The surface covered by this nanobody ran across the ends of two helices, the loops beside them and the neighboring strands of a recombinase family protein from Lactobacillales. The sequence shown may be just one domain of that protein.

Target: MGRLKKQQANNLEKLDKVKIGYARVSSLDDRQKLGFEVQKEALKSCNIIFSEKQSGDNDNRPELAKAIVLAKQLSLSGKSVTLQIYKLDRLTRKMLTLANIIDELNQHNIKLISLQENIETDSLTGRLLCLVLGYVAEIELDNIRTRTKDGLRKIVRNLAISVFY

Starting nanobody: EVQLVESGGGLVQPGGSLRLSCAASGYTISSSQMGWYRQAPGKGREFVAAIATDGSTNYADSVKGRFTISRDNSKNTVYLQMNSLRAEDTAVYYCAAFRPGSDDERYWGQGTQVTVSS

A model of the two together, with the target as the first chain:
Amino acid sequence: MGRLKKQQANNLEKLDKVKIGYARVSSLDDRQKLGFEVQKEALKSCNIIFSEKQSGDNDNRPELAKAIVLAKQLSLSGKSVTLQIYKLDRLTRKMLTLANIIDELNQHNIKLISLQENIETDSLTGRLLCLVLGYVAEIELDNIRTRTKDGLRKIVRNLAISVFY
Amino acid sequence: EVQLVESGGGLVQPGGSLRLSCAASGYTISSSQMGWYRQAPGKGREFVAAIATDGSTNYADSVKGRFTISRDNSKNTVYLQMNSLRAEDTAVYYCAAFRPGSDDERYWGQGTQVTVSS
């Protein structure tokens, strides 16, 4: 975490509830109006926003990693932590990678909110999402591929459970 | 119904040790973060320690190096080993578990008294 992010993290230690935003763009996003400005506006309620320019197919996500590390630290300090993103494909387009991220968040009771899919997780919903995404990743075996955002969107909606929607 | 039952509290001299236990029923402790909090008379409830599902732990600065949180998933029980106890550790100690579907809310035990006095 850089020096500026560290100062922001210290201010966050005073809060009981922390909302962390994550934004990502690629060259395709620039052409289709999903740039940083659209995502930052949608995430304006977040206490801190991490952002980077990286392909959805590239798992090297240093800013996402920093956001998750901060979220874990805050959660283990007894805080209620939410990771908020614009769309699920901002995390990754790879189904297995997405399942691993959601499982990691669930293990630390970090709520995930994805605004476009209107998805909001708790620990139970997160575990169910991990099971579904793991199964979809198995369907994507050596010779079969499902587009991450299309397949994930359908399965997550069909299996998402929340008593508060 | 979810129940968290703390035990192991008592009176101990400064420098002594106690081991608290929190037995859960109606709740699987391996599915969520578990924690210990404490409340001294006339003060608010404060964070002591937490253990995440992946085994990661964290402690309040006032107890680091002296307290250790652990869990035994086969017994559905969370522990707090308290060493080098000090008078300022005197409090009612509560076990806490995440309450699904409710932000900021936890299931709480009834508490166990720990008194450190010579």
């Amino acid at each position: 975490m850089g020096r500026l992010k560290k100062q922001q993290a210290n201010n966050l230690e005073k809060l009981d509830k922390v909302k962390i935003g994550y934004a990502r763009v690629s060259s395709l996003d620039d052409r289709q109006k999903l740039g940083f400005e659209v995502q930052k506006e949608a995430l304006k309620s977040c206490n801190i926003i991490f952002s980077e320019k990286q392909s959805g197919d590239n798992d090297n996500r240093p800013e996402l990693a920093k956001a998750i590390v901060l979220a874990k630290q805050l959660s283990l300090s007894g805080k209620s932590v939410t990771l908020q993103i614009y769309k699920l494909d901002r995390l990754t387009r790879k189904m297995l990678t997405l399942a691993n991220i959601i499982d990691e968040l669930n293990q630390h009771n970090i709520k995930l909110i994805s605004l476009q899919e209107n998805i909001e997780t708790d620990s139970l919903t997160g575990r169910l999402l991990c099971l579904v995404l793991g199964y979809v990743a198995e369907i994507e075996l050596d010779n079969i591929r499902t587009r991450t955002k299309d397949g994930l969107r359908k399965i997550v909606r069909n299996l998402a459970i929340s008593v508060f929607y | 119904e979810v129940q968290l039952v703390e035990s192991g509290g008592g009176l101990v001299q400064p420098g002594g040790s106690l081991r608290l236990s929190c037995a859960a029923s109606g709740y699987t402790i391996s599915s969520s973060q578990m924690g210990w909090y404490r409340q001294a008379p006339g003060k608010g409830r404060e964070f002591v320690a937490a253990i995440a599902t992946d085994g990661s732990t964290n402690y309040a600065d006032s107890v680091k190096g002296r307290f250790t949180i652990s869990r035994d998933n086969s017994k559905n029980t969370v522990y707090l080993q308290m060493n080098s106890l000090r008078a300022e550790d005197t409090a009612v100690y509560y076990c806490a578990a995440f309450r699904p579907g409710s932000d900021d809310e936890r299931y709480w035990g009834q508490g166990t008294q720990v008194t450190v006095s010579s």

All structures were modelled, and every effect on binding is a prediction drawn from them, not a measurement. Residues are numbered sequentially along each chain, without an antibody numbering scheme. Every edit was made in the nanobody, and each design was built on and compared with the best so far, the incumbent.

The first design carried p.Ser56Asp/p.Ser102Pro. Ser56 in CDR2 grazed the target's Leu76 and His108, while Ser102 in CDR3 had no steady partner. The design ranked about level with the start, which remained the incumbent. Asp56 packed on His108 and Pro102 brushed target Asp122, but the binder's Asp103 lost its salt bridge to target Lys111, and its Gln33 lost a backbone hydrogen bond to target Asn109. Gains and losses may have cancelled.

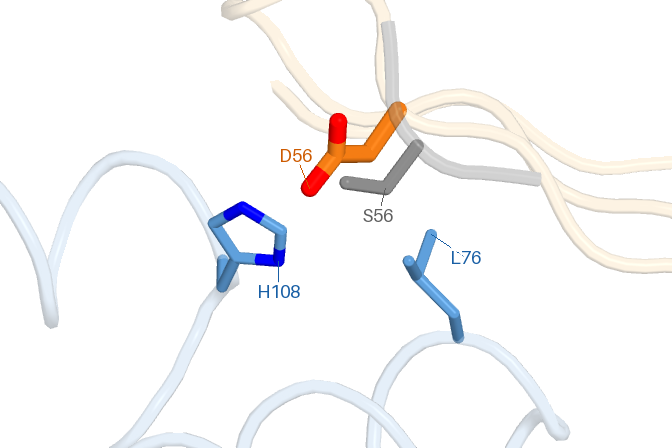
The p.Ser56Asp edit beside target Leu76 and His108, with the old side chain gray, the new one orange and target residues blue. Dashes in these pictures mark polar contacts in a single prediction; the discussion ignores those that don't recur across predictions.

In p.Ser32Asp/p.Asp54Asn, the outgoing CDR1 serine lay lightly against target Asn109, and the CDR2 aspartate packed on and hydrogen-bonded to target His108. The pair was predicted to destabilize the complex severely, and no reliable binding arrangement emerged. Asparagine keeps aspartate's shape but lacks its charge, so the carboxylate may have mattered, although the new charge at 32 could also have been responsible.

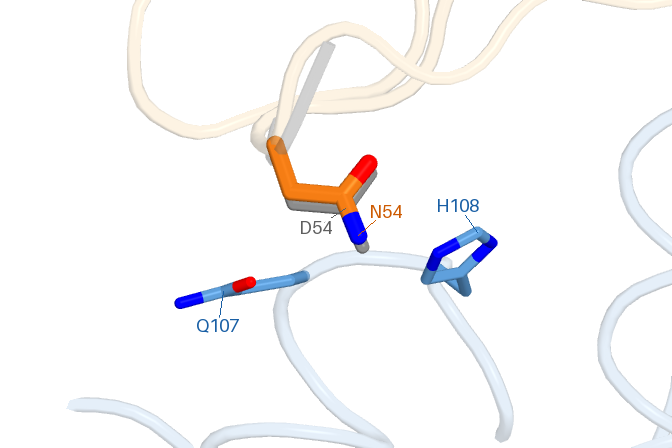
Superimposed models of p.Asp54Asn near target Gln107 and His108.

Next came p.Ser32Tyr/p.Thr53Glu. Ser32 only skimmed target Asn109, whereas Thr53 in CDR2 packed on target Gln107 and hydrogen-bonded to its backbone. This design ranked far lower and could not be placed with confidence. Both replacements were larger, which made crowding plausible, but their effects could not be separated.

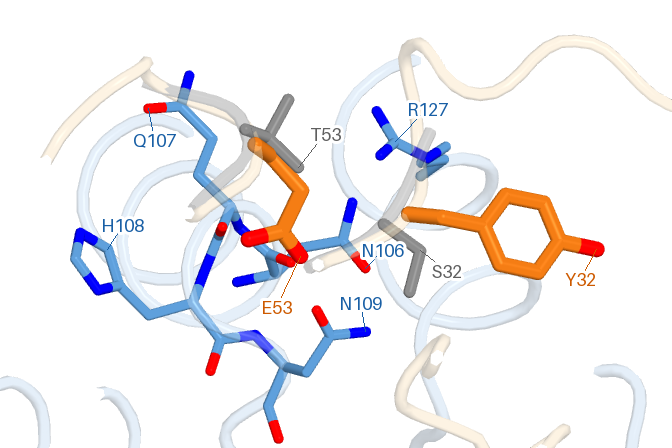
Superimposed models of p.Ser32Tyr/p.Thr53Glu near target Asn106, Gln107, His108, Asn109 and Arg127.

The design p.Ala52His/p.Pro100Leu replaced a CDR2 alanine resting on target His108 and a CDR3 proline at the fringe of target Asp122. It was computed to be highly unfavorable, with no dependable docking geometry. A histidine ring may not have fitted where a methyl group sat, and removing proline may have loosened CDR3.

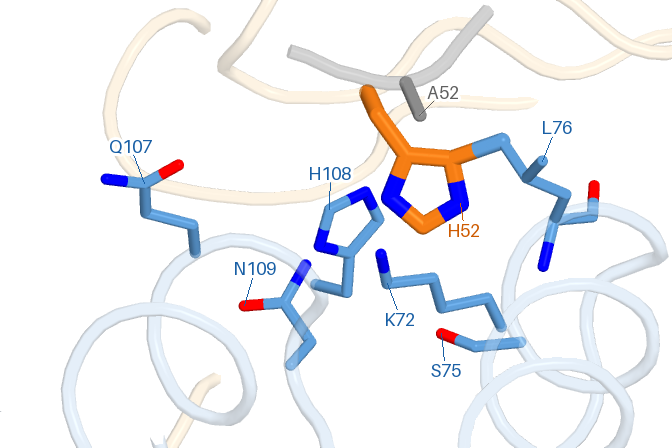
The p.Ala52His edit among target Ser75, Leu76, Gln107, His108 and Asn109.

With p.Gln33His/p.Asp104Gln, two polar contact sites changed. Gln33 in CDR1 hydrogen-bonded to target Ser75 and Asn109, while Asp104 in CDR3 formed a salt bridge with target Lys17 and a hydrogen bond with Ser80. The modelled interface deteriorated sharply, leaving the nanobody's position uncertain. Glutamine could not preserve the salt bridge, and histidine may have lacked the flexibility to reach Ser75.

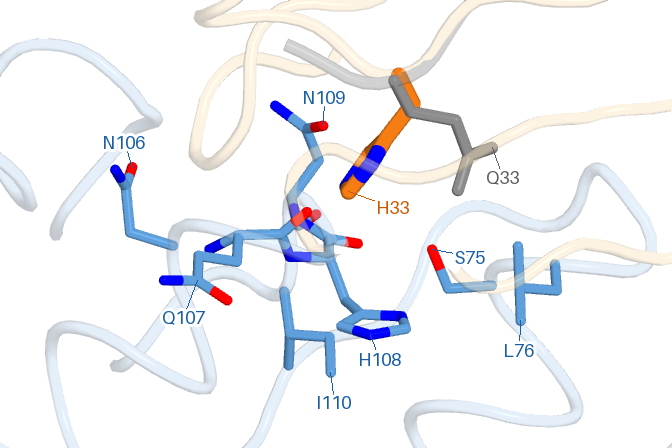
Superimposed models of p.Gln33His near target Ser75, Leu76, His108 and Asn109.

The edits p.Ala52Pro/p.Arg106Leu altered the alanine packed on target His108 and a CDR3 arginine in faint contact with target Gly78 and Lys79. The design ranked much lower and yielded no trustworthy complex. Proline could have distorted CDR2. Both replacements of Ala52 suggested a need for a small, unconstrained residue, though each came with a second edit.

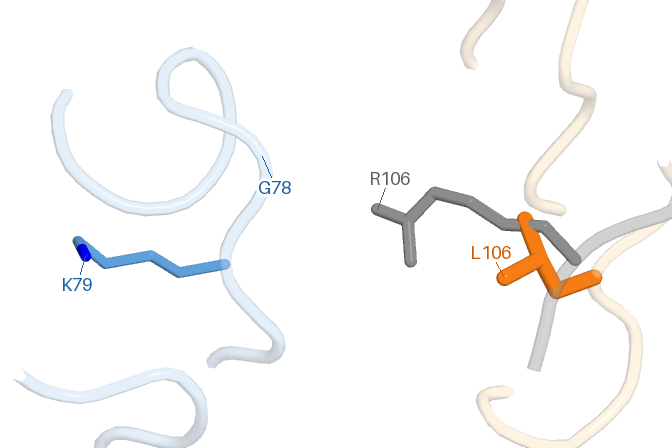
Superimposed models of p.Arg106Leu beside target Gly78 and Lys79.

Both edits in p.Phe98Ser/p.Asp103Glu lay in CDR3, where Phe98 packed on target Asn109 and Asp103 paired with target Lys111. The computed effect was roughly neutral, and the incumbent stayed. Ser98 scarcely reached Asn109, and Glu103 traded the salt bridge for hydrogen bonds to target Ser80 and Thr82. Neither the aromatic ring nor that ion pair appeared indispensable.

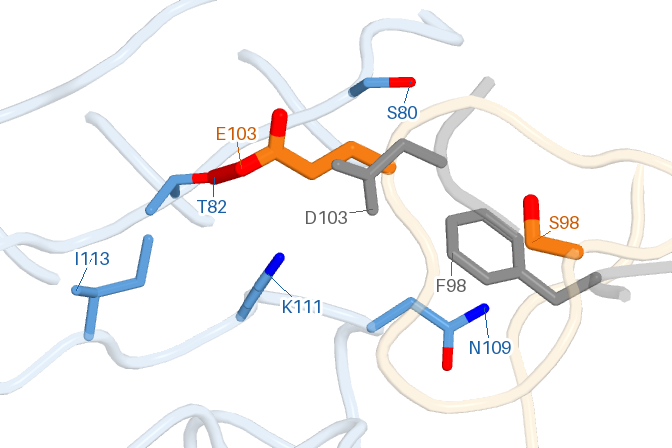
The edits p.Phe98Ser/p.Asp103Glu near target Ser80, Thr82, Asn109 and Lys111.

In p.Ser31Pro/p.Ala50Val, the CDR1 serine had no lasting target contact, and the CDR2 alanine packed on target Leu76. The pair was predicted to destabilize the complex greatly, and the model offered no credible placement. Valine would ordinarily suit a leucine neighbor, but its branched side chain may have lacked room. Proline might equally have disturbed CDR1.

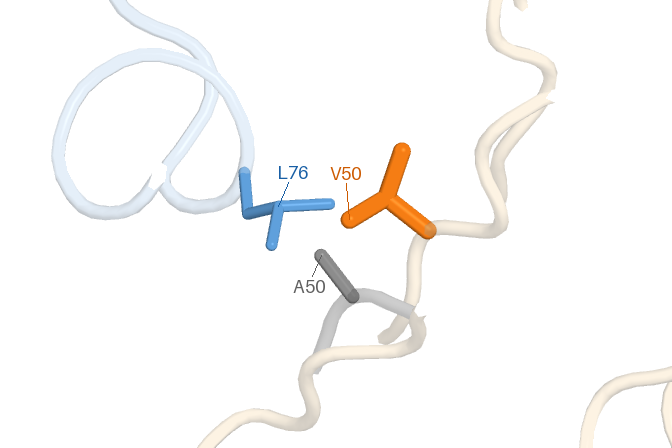
The p.Ala50Val edit beside target Leu76.

The single edit p.Asp54His replaced the aspartate that lay against target His108 and hydrogen-bonded to it. It was computed to be strongly unfavorable, with no well-defined bound position. Here the loss could be assigned to position 54. As with asparagine, the carboxylate was gone, suggesting that His108 was best met by a compact, negatively charged acceptor.

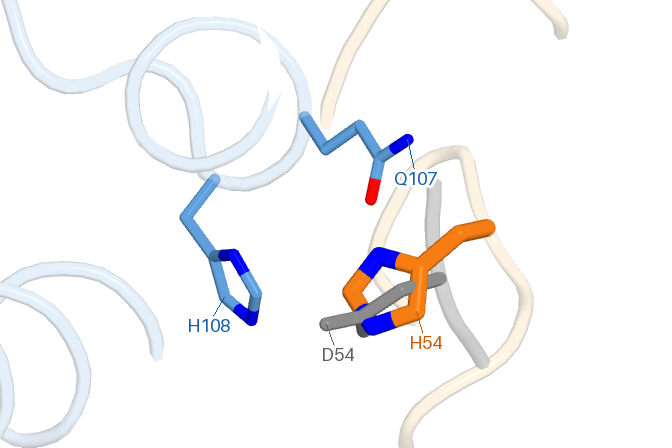
The p.Asp54His edit beside target Gln107 and His108.

The design p.Thr53Ile/p.Thr57Val exchanged two CDR2 threonines, the first packed and hydrogen-bonded against target Gln107, the second just touching target Leu76. It ranked higher and became the incumbent. Ile53 gave up the hydroxyl's hydrogen bond but kept the packing and the backbone pairing with Gln107, and the binder's Asp54 gained a backbone hydrogen bond to that same residue. Val57 remained peripheral. Both replacements retained threonine's β-branching and may have seated the loop better, though neither earned the credit alone.

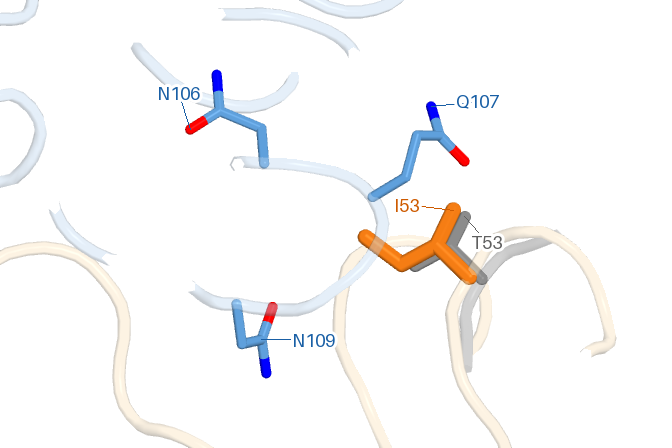
Superimposed models of p.Thr53Ile near target Asn106, Gln107 and Asn109.

Then p.Ser102Gly removed a CDR3 side chain that now brushed target Asp122. The edit was predicted to stabilize the complex and was carried forward. Gly102 itself only grazed target Asn109, Ile110 and Lys111, but the binder's Gly101 gained backbone hydrogen bonds with target Thr121 and Asp122. Glycine probably let the loop bend closer. The new arrangement also left the binder's Asp103 near the like-charged Asp122.

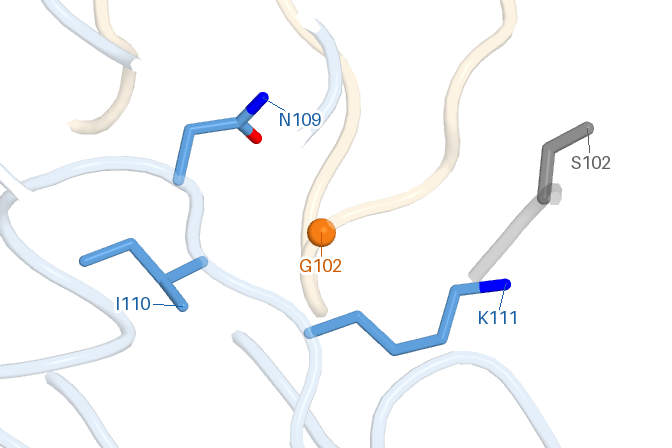
Superimposed models of p.Ser102Gly near target Asn109, Ile110 and Lys111.

In p.Gln33Lys/p.Asp103Asn, the outgoing glutamine hydrogen-bonded to the backbone of target Ser75 and packed on Asn109, while the aspartate faced target Asp122. The modelled interface improved, making this the incumbent. Lys33 kept those contacts and also bonded to the Ser75 side chain. Asn103 packed on and hydrogen-bonded to Asp122, and the binder's Gly102 gained a backbone bond to Asn109. Replacing a repelling charge with a hydrogen-bond donor was a likely benefit, but lysine may have contributed too.

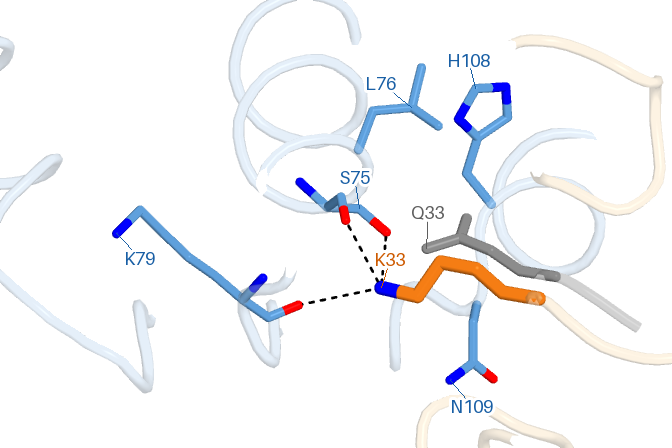
The p.Gln33Lys edit among target Ser75, Leu76, Lys79, His108 and Asn109.

The edit p.Ser56Asp returned on its own, again replacing a serine in marginal contact with target Leu76 and His108. The design ranked far below the incumbent and had no convincing bound arrangement. The same edit had been tolerated alongside Pro102 in the starting nanobody, so its effect seemed to depend on context. The contacts did not explain the difference.

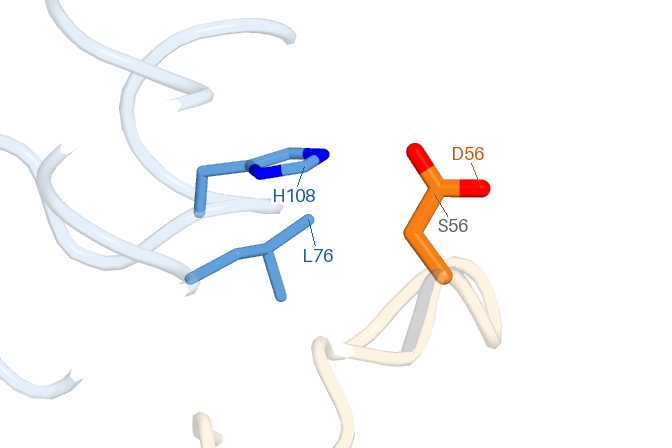
Superimposed models of p.Ser56Asp beside target Leu76 and His108.

The pair p.Asn58Tyr/p.Arg106Phe introduced two aromatic rings. Asn58 in CDR2 packed on target Leu76 and hydrogen-bonded to its backbone and to Ser77, while Arg106 by now bonded to target Gly78 and Ser80. The modelled interface deteriorated greatly, and the nanobody docked differently. Tyr58 merely packed on Ser77, and Phe106 moved to target Lys72, Leu76 and His108. The new packing apparently did not compensate for the lost hydrogen bonds.

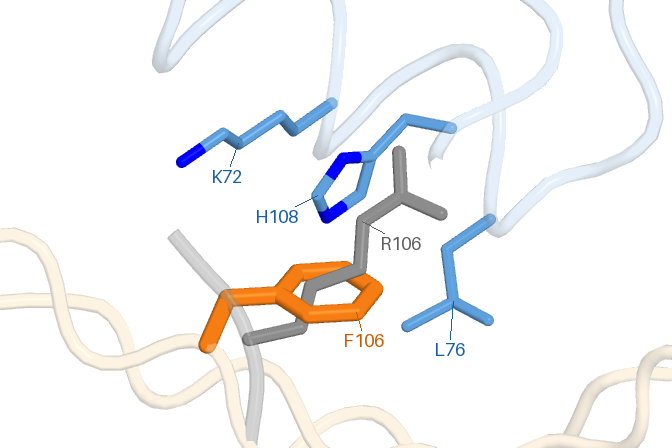
Superimposed models of p.Arg106Phe near target Lys72, Leu76 and His108.

With p.Asp54Ser/p.Val57Thr, the aspartate that engaged target Gln107 and His108 was shortened, and the valine at the edge of target Leu76 reverted. The change was computed to be very unfavorable, and no firm placement was found. Because earlier designs had docked with Thr57, suspicion fell mainly on losing Asp54, in keeping with the asparagine and histidine variants.

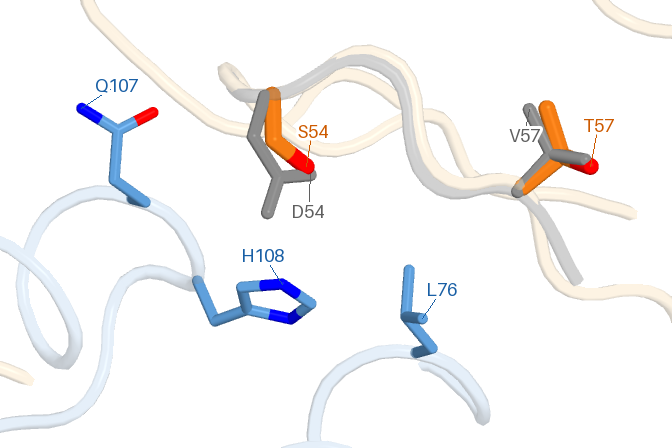
Superimposed models of p.Asp54Ser/p.Val57Thr near target Leu76, Gln107 and His108.

The design p.Asn58Phe/p.Phe98Ser replaced the asparagine bonded to target Leu76 and Ser77 and a phenylalanine now only skimming target Asn109. It was predicted to destabilize the complex substantially, with the binding geometry unresolved. Ser98 had been tolerated in another background, making position 58 the likelier cause. Like tyrosine, phenylalanine was probably too bulky and could not reproduce the amide's hydrogen bonds.

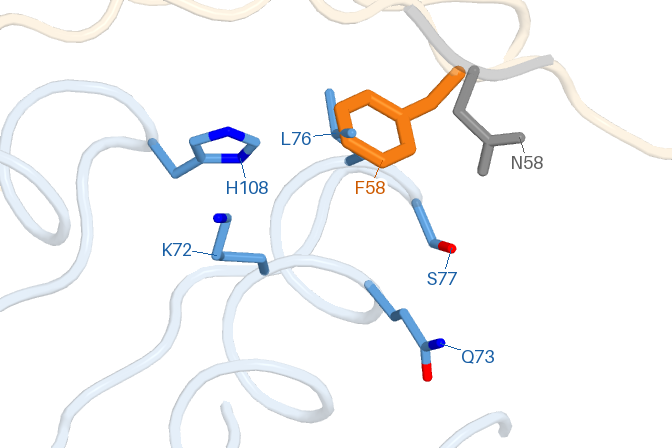
Superimposed models of p.Asn58Phe near target Lys72, Gln73, Leu76, Ser77 and His108.

The edit p.Gly102Asn put a side chain on the glycine whose backbone bonded to target Asn109. The design ranked lower, and glycine was retained. Asn102 made only glancing contact with target Asn109 and Asp122. The binder's Gly101 lost its bond to target Thr121, Asn103 shifted toward target Ser80 and Val81, and Asp104 switched its salt bridge from target Lys17 to Lys111. Since glycine had also outranked serine, and proline in a paired edit had brought no gain, this turn seemed to favor flexibility and minimal bulk.

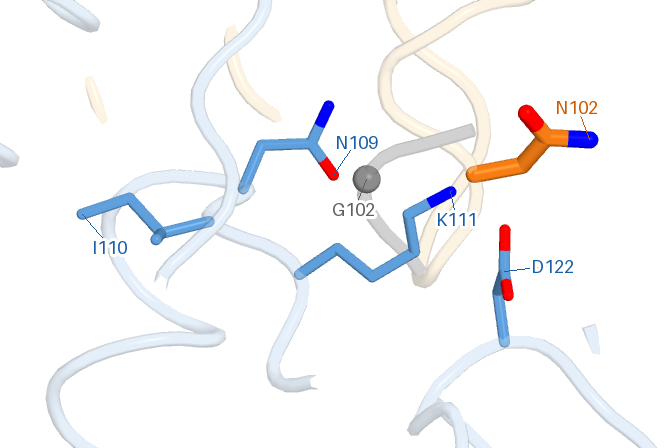
The p.Gly102Asn edit near target Asn109, Ile110, Lys111 and Asp122.

The best design overall carried p.Gln33Lys/p.Thr53Ile/p.Thr57Val/p.Ser102Gly/p.Asp103Asn. It ranked far higher than the starting nanobody, and its interface was predicted with confidence.

Final nanobody: EVQLVESGGGLVQPGGSLRLSCAASGYTISSSKMGWYRQAPGKGREFVAAIAIDGSVNYADSVKGRFTISRDNSKNTVYLQMNSLRAEDTAVYYCAAFRPGGNDERYWGQGTQVTVSS

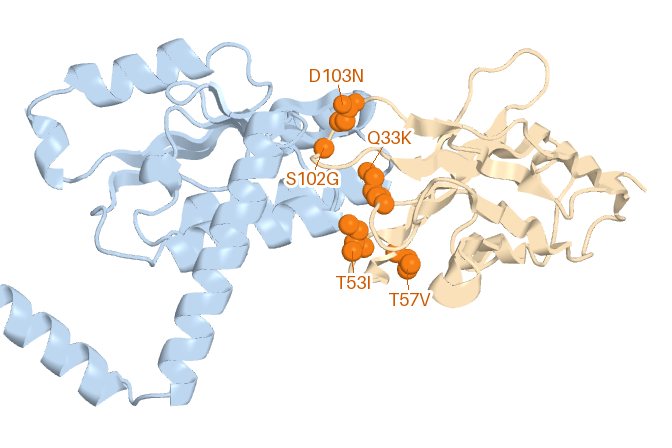
The whole final complex, with the target pale blue, the nanobody pale orange and the side chains that differ from the start as orange spheres.

Against this target, the predictions favored a close-fitting CDR2. Asp54 supplied a compact acidic group for target His108, Asn58 a small amide for target Leu76 and Ser77, and Ile53 a β-branched side chain against target Gln107, adopted together with Val57. The binder's Ala50 and Ala52 lay against Leu76 and His108 and appeared best kept small. In CDR1, the long, flexible donor Lys33 reached target Ser75, while framework Tyr37 and Phe47 met the target's Ser77–Gly78 turn.

In CDR3, the predictions favored glycines at 101 and 102 for backbone bonding to target Thr121, Asp122 and Asn109, and a neutral donor at 103 facing Asp122. The binder's Asp104 complemented target Lys17, and its Arg106 donated hydrogen bonds to target Gly78 and Ser80. They argued against replacing Asp54, adding a side chain at 102 or placing aspartate at 56 in the final background. Less firmly, because the edits came in pairs, they also disfavored aromatic rings at 58, larger residues at 32, 50 or 52, and a negative charge beside target Asp122.